Designing a minibinder against a formylmethanofuran dehydrogenase subunit E domain protein

The binder covers a surface made of the target's N-terminal loop, neighbouring strands, and a helix with the loop that follows it. The target is a formylmethanofuran dehydrogenase subunit E domain-containing protein from a Gammaproteobacteria bacterium. All structures and binding changes here are predictions, not measurements.

Target sequence: MHVAIGKRLAIADRSKVRHLTYAGLLDFHQGDSWWGLSVGFRALQVAGKVLSREKLWDREHLRITSAHPGPGVRDAIEYVTRCVSRGRFRLACSRDEIRCSRNMRFEWRVSDERETVRVRLRRGFVPDAFFDLLDRVNTPRESPEDRQRFDDFKRELSDRLWHVRLEDPFKVDSLDVDVTGHA

Starting binder, 91 residues: SEIEARIDDLIESINFILIVSAKYGVKEVDLEQGDLKITVTADLPPDSGGDFELAEITIVAKRNGKEYRLVALNKDLTDEKIREFFEEVLS

Computed backbone of the complex, before any changes:
Amino acid sequence: MHVAIGKRLAIADRSKVRHLTYAGLLDFHQGDSWWGLSVGFRALQVAGKVLSREKLWDREHLRITSAHPGPGVRDAIEYVTRCVSRGRFRLACSRDEIRCSRNMRFEWRVSDERETVRVRLRRGFVPDAFFDLLDRVNTPRESPEDRQRFDDFKRELSDRLWHVRLEDPFKVDSLDVDVTGHA
Amino acid sequence: SEIEARIDDLIESINFILIVSAKYGVKEVDLEQGDLKITVTADLPPDSGGDFELAEITIVAKRNGKEYRLVALNKDLTDEKIREFFEEVLS
Repeated sequence: MHVAIGKRLAIADRSKVRHLTYAGLLDFHQGDSWWGLSVGFRALQVAGKVLSREKLWDREHLRITSAHPGPGVRDAIEYVTRCVSRGRFRLACSRDEIRCSRNMRFEWRVSDERETVRVRLRRGFVPDAFFDLLDRVNTPRESPEDRQRFDDFKRELSDRLWHVRLEDPFKVDSLDVDVTGHA
Repeated sequence: SEIEARIDDLIESINFILIVSAKYGVKEVDLEQGDLKITVTADLPPDSGGDFELAEITIVAKRNGKEYRLVALNKDLTDEKIREFFEEVLS
């Protein structure tokens, strides 16, 4: 598909078309949320391919619901779609799960005026060991070794995601507005 | 080298943009790479019959307050011409 190749993504913003890259996203973020950045960007590449079958997708028509509270995913969404700054982004997780936790979901709904695409990371892509570390790094039990292992794991998950075919780690569904009950 | 890898990435980006422009009929695409701001414009003549090989491609690169420009027909815009252009821009 032409809208997303390698680490590149094309998107329109009204009449202006932008070539975006994962490297540009890293420069935009300037933090250490490498896993969230990678999975967010790749999920948007998947959504963009689906929404651009006939016409290049356009920031002016997009709305996004994310089940993932992480700042890397949020920045990927903002960098690519501007939905956060333009008031078209919603975080669909419980108030008790504002921070990254074992209960966070890797699921995004990307809507334009015609359809909604649900993109979900397949179960098992993120090993249980990642969540075991995540539970520890947010408690008094955290050690410096736990923090380093967590950072290494984020890099490993990111690298793994980039070394598989784009669609392989994701489940993709088309959703009807009537099916979703006008939510 | 670092510069060679950077130019390789720019060549790939230009070729990606030309694919997008051809498929969607887009006349202008912007990209950024580090300190470079680049605009790729495709002007397809009305009597071309839709043949994107006949489009006039303009690449404008801005860096450190300087502007560089390359104009060529798509059919003549080789990887080597793109490389030579960015070698000058990054020199």

The binder's first helix lies against target Val3, Arg8 and His19, while its first strand pairs with target Val17 and His19. Every change is in the binder, and each mutant is compared with the parent, the best design so far.

Problem. Do p.Tyr24Phe and p.Val71Thr together strengthen, weaken or preserve predicted binding?

Solution. They strengthen it greatly, and both enter the parent. Tyr24, in the first helix, hydrogen-bonds to the backbone of target Ser52 and rests against Ser52, Lys55 and Leu56. Phenylalanine gives up that bond, keeps the packing and adds target Val3. Position 71, in the fourth strand, has no lasting target contact either way. A purely hydrophobic ring may suit this patch, but the two changes are not tested separately.

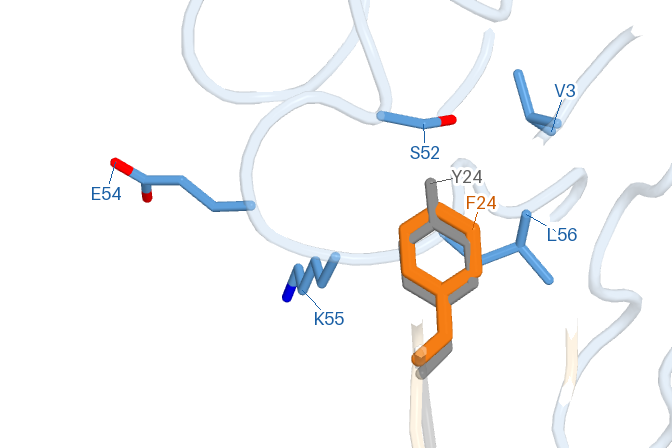
The p.Tyr24Phe change, old side chain gray and new orange, with target Val3, Ser52, Lys55 and Leu56 in blue. The close-ups each come from a single predicted structure, whose polar contacts are dashed; the discussion ignores those that don't recur across predictions.

Problem. Label p.Val29Pro a predicted gain, loss or neutral change.

Solution. A large loss. Val29, in the first strand, touches target Val17 and His19, whereas the mutant cannot be placed reliably. Proline restricts the backbone and lacks an amide hydrogen, so it probably distorts the pairing strand.

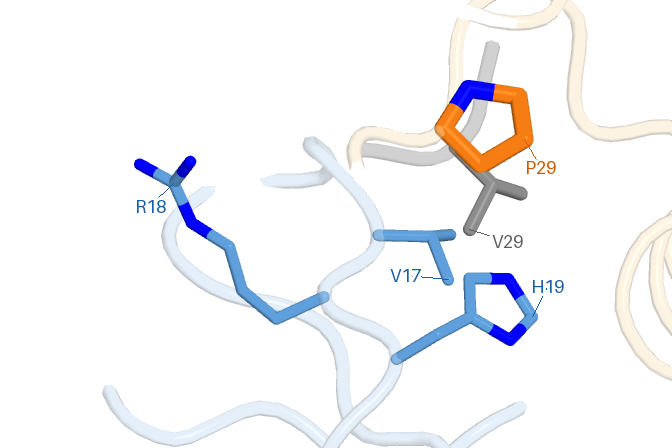
The p.Val29Pro change beside target Val17, Arg18 and His19.

Problem. Is p.Ile19Ser predicted to bind worse than the parent, or at least as well?

Solution. It is about equivalent, and the parent stays. Ile19, in the first helix, meets target His2, while serine only grazes Met1 and Val3. Binder Phe24 gains target Glu54, but binder Asp9, Phe16 and Lys23 lose contacts. Isoleucine's bulk seems dispensable here.

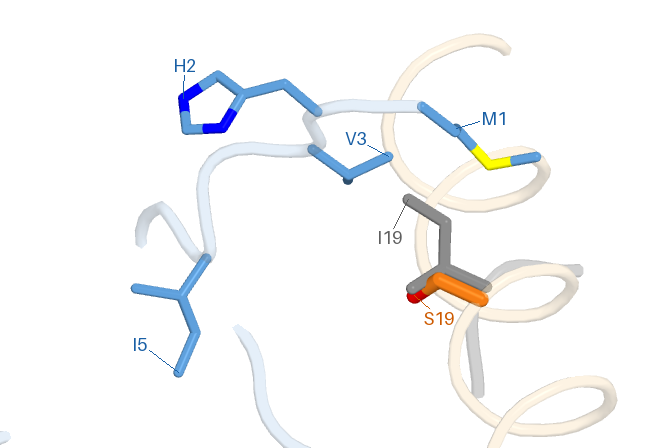
The p.Ile19Ser change near target Met1, His2 and Val3.

Problem. What is your estimate of how p.Phe16Leu affects binding?

Solution. It weakens it greatly, by this estimate. Phe16, in the first helix, nestles among target Val3, Ala4, Ile5, Arg8, Leu9, Ala10 and His19. With leucine, no dependable complex emerges. Greasiness alone is apparently not enough, and the site may need a broad, flat ring.

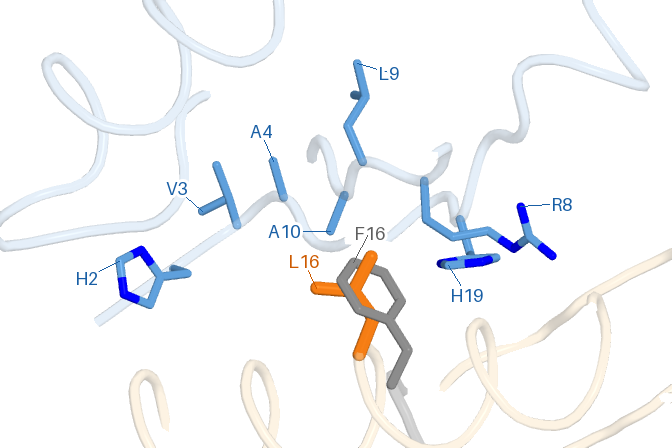
The p.Phe16Leu change among target Val3, Ala4, Arg8, Leu9, Ala10 and His19.

Problem. Is p.Asp30Glu a predicted gain, loss or neutral change?

Solution. Neutral, so Asp30 stays. Either acid in this first-strand position forms salt bridges with target Lys16 and Arg18 and backbone hydrogen bonds with Val17 and His19. Those flexible basic side chains can presumably accommodate the extra length.

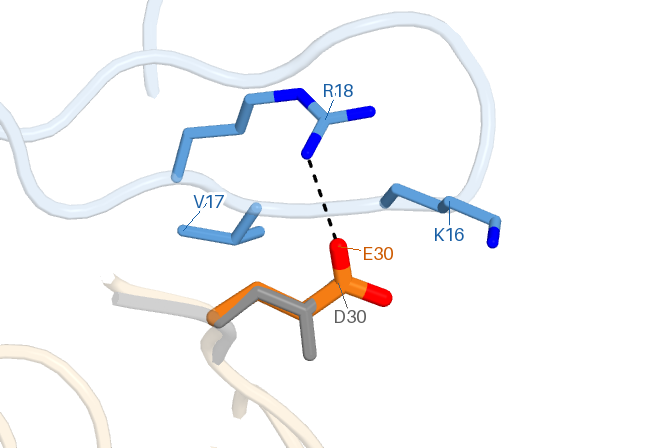
The p.Asp30Glu change beside target Lys16, Val17 and Arg18.

Problem. Is the mutant with p.Phe16Met and p.Leu31Arg expected to bind worse than the parent, or no worse?

Solution. Far worse, and its placement is uncertain. Methionine removes the ring from Phe16's hydrophobic site, and arginine puts a charge where Leu31, in the first strand, leans on target His19. Losing the ring could suffice, as the leucine mutant suggests, but the blame cannot be divided.

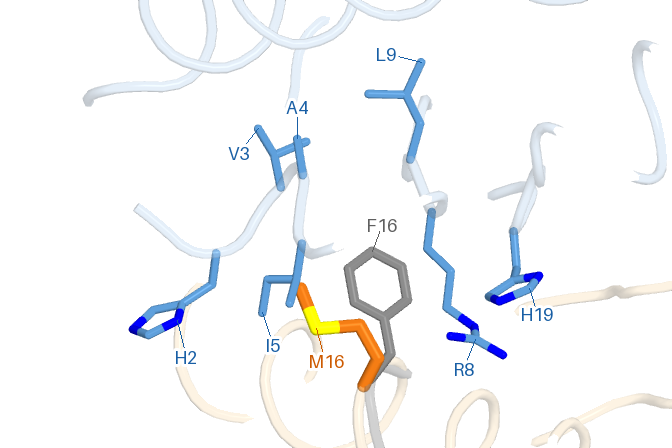
The p.Phe16Met change, laid onto the parent's pose, near target Val3, Ile5, Arg8 and His19.

Problem. Do p.Asp9Trp and p.Lys23Asp, both in the first helix, strengthen, weaken or preserve predicted binding?

Solution. They weaken it. Trp9 keeps the backbone hydrogen bond to target Arg8 but trades the salt bridge for packing on His19. Lys23 rests against target His2, whereas Asp23 hydrogen-bonds to it and touches Met1, as binder Phe24 now does. Meanwhile binder Ser13 loses target His19, and binder Asp30 loses its backbone pairing with Val17. The new contacts seem not to repay these losses, though neither change is isolated.

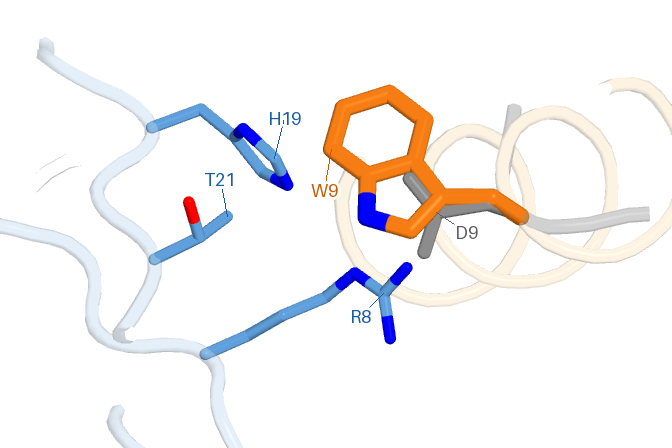
The p.Asp9Trp change near target Arg8, His19 and Thr21.

Problem. Label the mutant with p.Asp9Ala and p.Phe24Met a predicted gain, loss or neutral step.

Solution. A large loss, with no trustworthy docked structure. Alanine cannot form Asp9's salt bridge with target Arg8, and methionine replaces the rigid ring lying against target Val3, Ser52, Lys55 and Leu56. Either or both could be responsible.

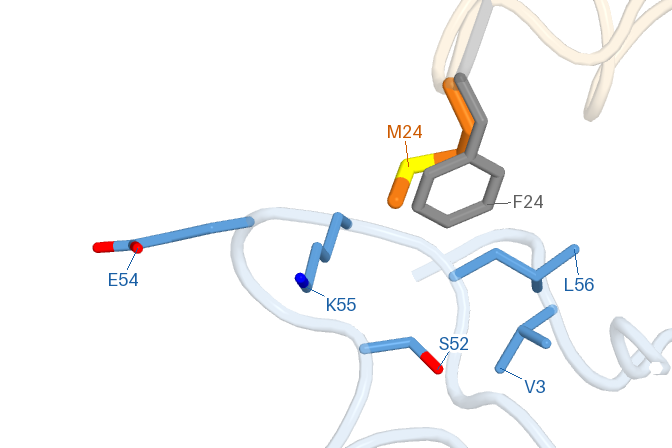
The p.Phe24Met change, laid onto the parent's pose, near target Val3, Ser52, Lys55 and Leu56.

Problem. Is p.Val29Leu predicted to bind worse than the parent, or at least as well?

Solution. Worse. Valine touches target Val17 and His19, but leucine keeps only Val17. The longer side chain may fit poorly where the strands meet.

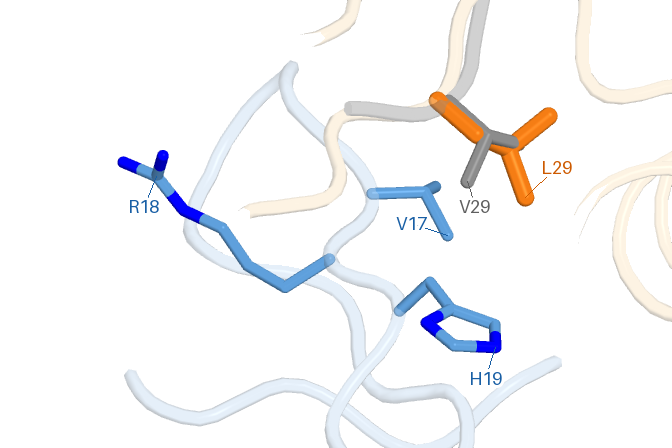
The p.Val29Leu change beside target Val17, Arg18 and His19.

Problem. By your estimate, what do p.Ile19Tyr and p.Val29Tyr together do to binding?

Solution. They weaken it sharply, by this estimate, leaving the binder without a convincing position. Large rings replace the side chains that meet target His2 (from position 19) and Val17 and His19 (from 29). Crowding at 29 would agree with the leucine result, but Tyr19 may contribute too.

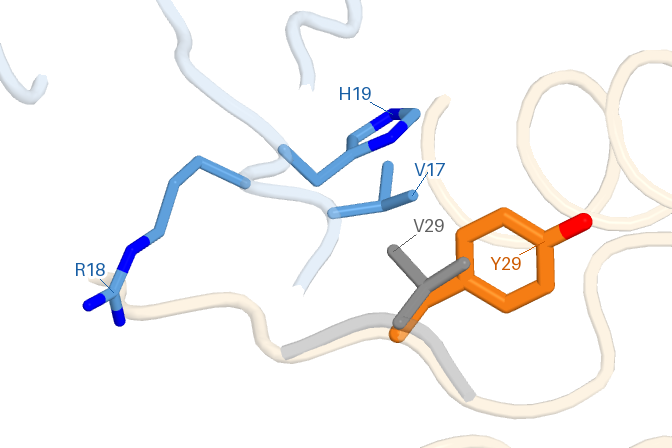
The p.Val29Tyr change beside target Val17, Arg18 and His19.

Problem. Is p.Phe24Leu a predicted gain, loss or neutral change?

Solution. A large loss. Leucine retains target Leu56 but no longer reaches Val3, Ser52 or Lys55, and a new salt bridge from binder Glu28 to target Lys16 does not compensate. The ring appears necessary to span this patch.

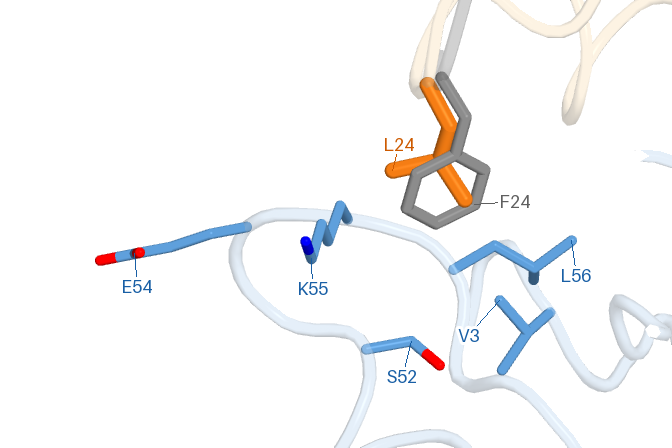
The p.Phe24Leu change near target Val3, Ser52, Lys55 and Leu56.

Problem. Is the mutant with p.Ile19Asn and p.Glu28Gln expected to bind worse than the parent, or no worse?

Solution. Far worse. Asn19 still meets target His2, and Gln28, in the first strand, brushes target Val17 just as glutamate does. A negative charge is removed, but the contacts do not explain the drop.

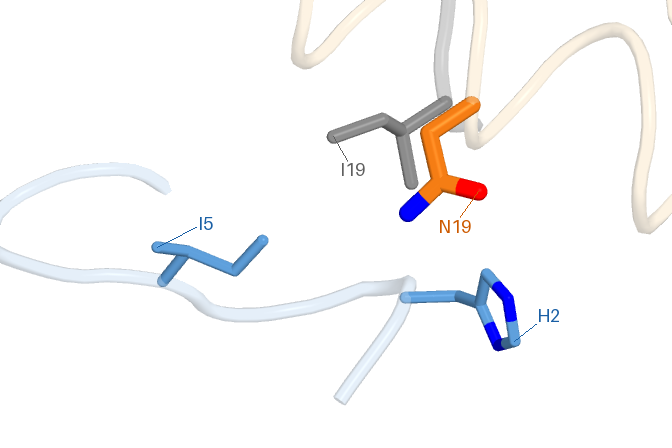
The p.Ile19Asn change near target His2 and Ile5.

Problem. Does p.Glu12Leu strengthen, weaken or preserve predicted binding?

Solution. It preserves it, and Glu12 stays. This first-helix glutamate forms a salt bridge with target Arg8, which leucine hardly reaches. The bridge may be expendable because binder Asp9 also pairs with that arginine.

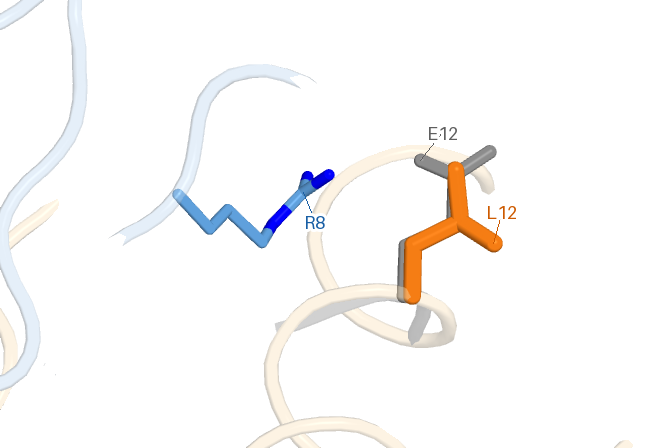
The p.Glu12Leu change beside target Arg8.

Problem. Label p.Leu31Met a predicted gain, loss or neutral change.

Solution. A gain, and Met31 joins the parent. Both side chains lie against target His19, so the contacts alone do not account for it. Flexible, sulfur-bearing methionine may fit the histidine ring more closely.

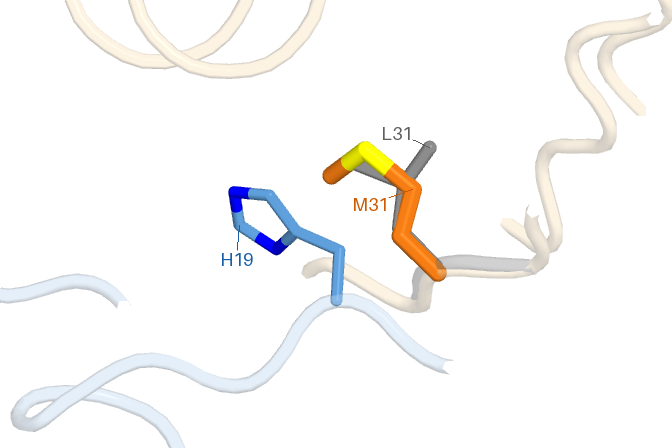
The p.Leu31Met change against target His19.

Problem. Is p.Asp30Leu predicted to bind worse than the parent, or at least as well?

Solution. Worse. Backbone pairing with target Val17 and His19 survives, but the salt bridge to Lys16 becomes simple packing, and binder Val29 loses target His19. Since glutamate is tolerated, negative charge is probably what this basic patch rewards.

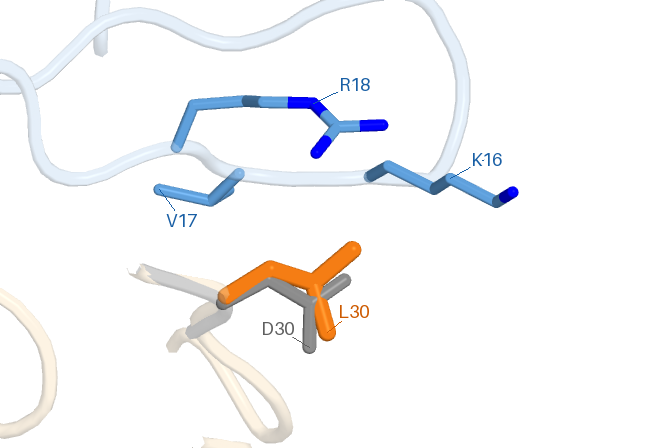
The p.Asp30Leu change beside target Lys16, Val17 and Arg18.

Problem. What is your estimate of how p.Val29Ser affects binding?

Solution. It strengthens it, by this estimate, and Ser29 is kept. Valine sits against target Val17, Arg18 and His19, while serine only skims Val17 and His19. Binder Val20 gains target His19, and binder Glu28 gains packing and a salt bridge with target Lys16. Binder Ser13 loses its packing on target His19, and binder Phe16 loses target Leu9 and Ala10. A smaller side chain may let the interface settle differently, consistent with the losses for bulkier ones.

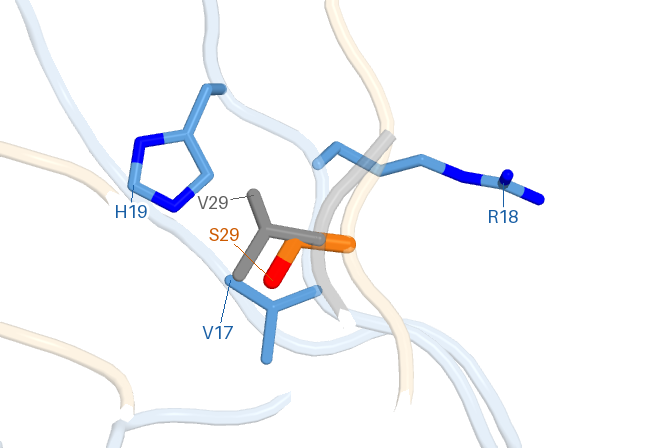
The p.Val29Ser change beside target Val17, Arg18 and His19.

The best design carries p.Tyr24Phe, p.Val29Ser, p.Leu31Met and p.Val71Thr. It is predicted to bind far better than the start, with a confidently modelled interface.

Final binder: SEIEARIDDLIESINFILIVSAKFGVKESDMEQGDLKITVTADLPPDSGGDFELAEITIVAKRNGKEYRLTALNKDLTDEKIREFFEEVLS

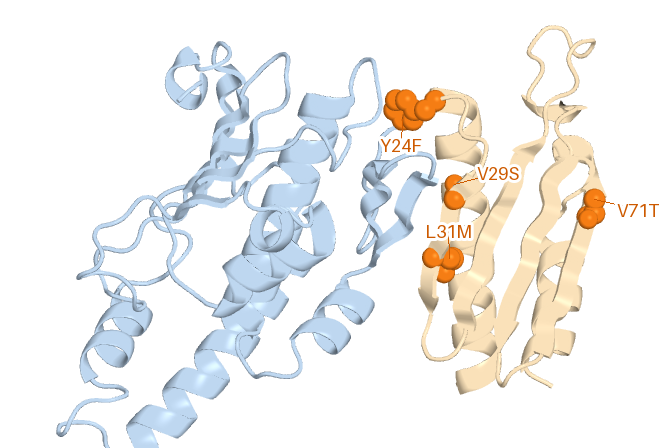
The final complex, target pale blue and binder pale orange, with side chains that differ from the start as orange spheres.

The predictions favor aromatic rings at two positions in the binder's first helix: Phe16 against target Val3, Ala4, Ile5, Arg8 and His19, and Phe24 against target Val3, Lys55 and Leu56. Along the strand that pairs with target Val17 and His19, they favor a small residue at 29, an acid at 30 facing target Lys16 and Arg18, and methionine at 31 on target His19.

Binder Asp9 and Glu28, which pair with target Arg8 and Lys16, seem worth keeping, although neither is changed alone. Binder position 12 tolerates leucine, and 19 tolerates serine. The predictions argue against leucine in place of either ring, proline or added bulk at 29, and a hydrophobic replacement for the acid at 30.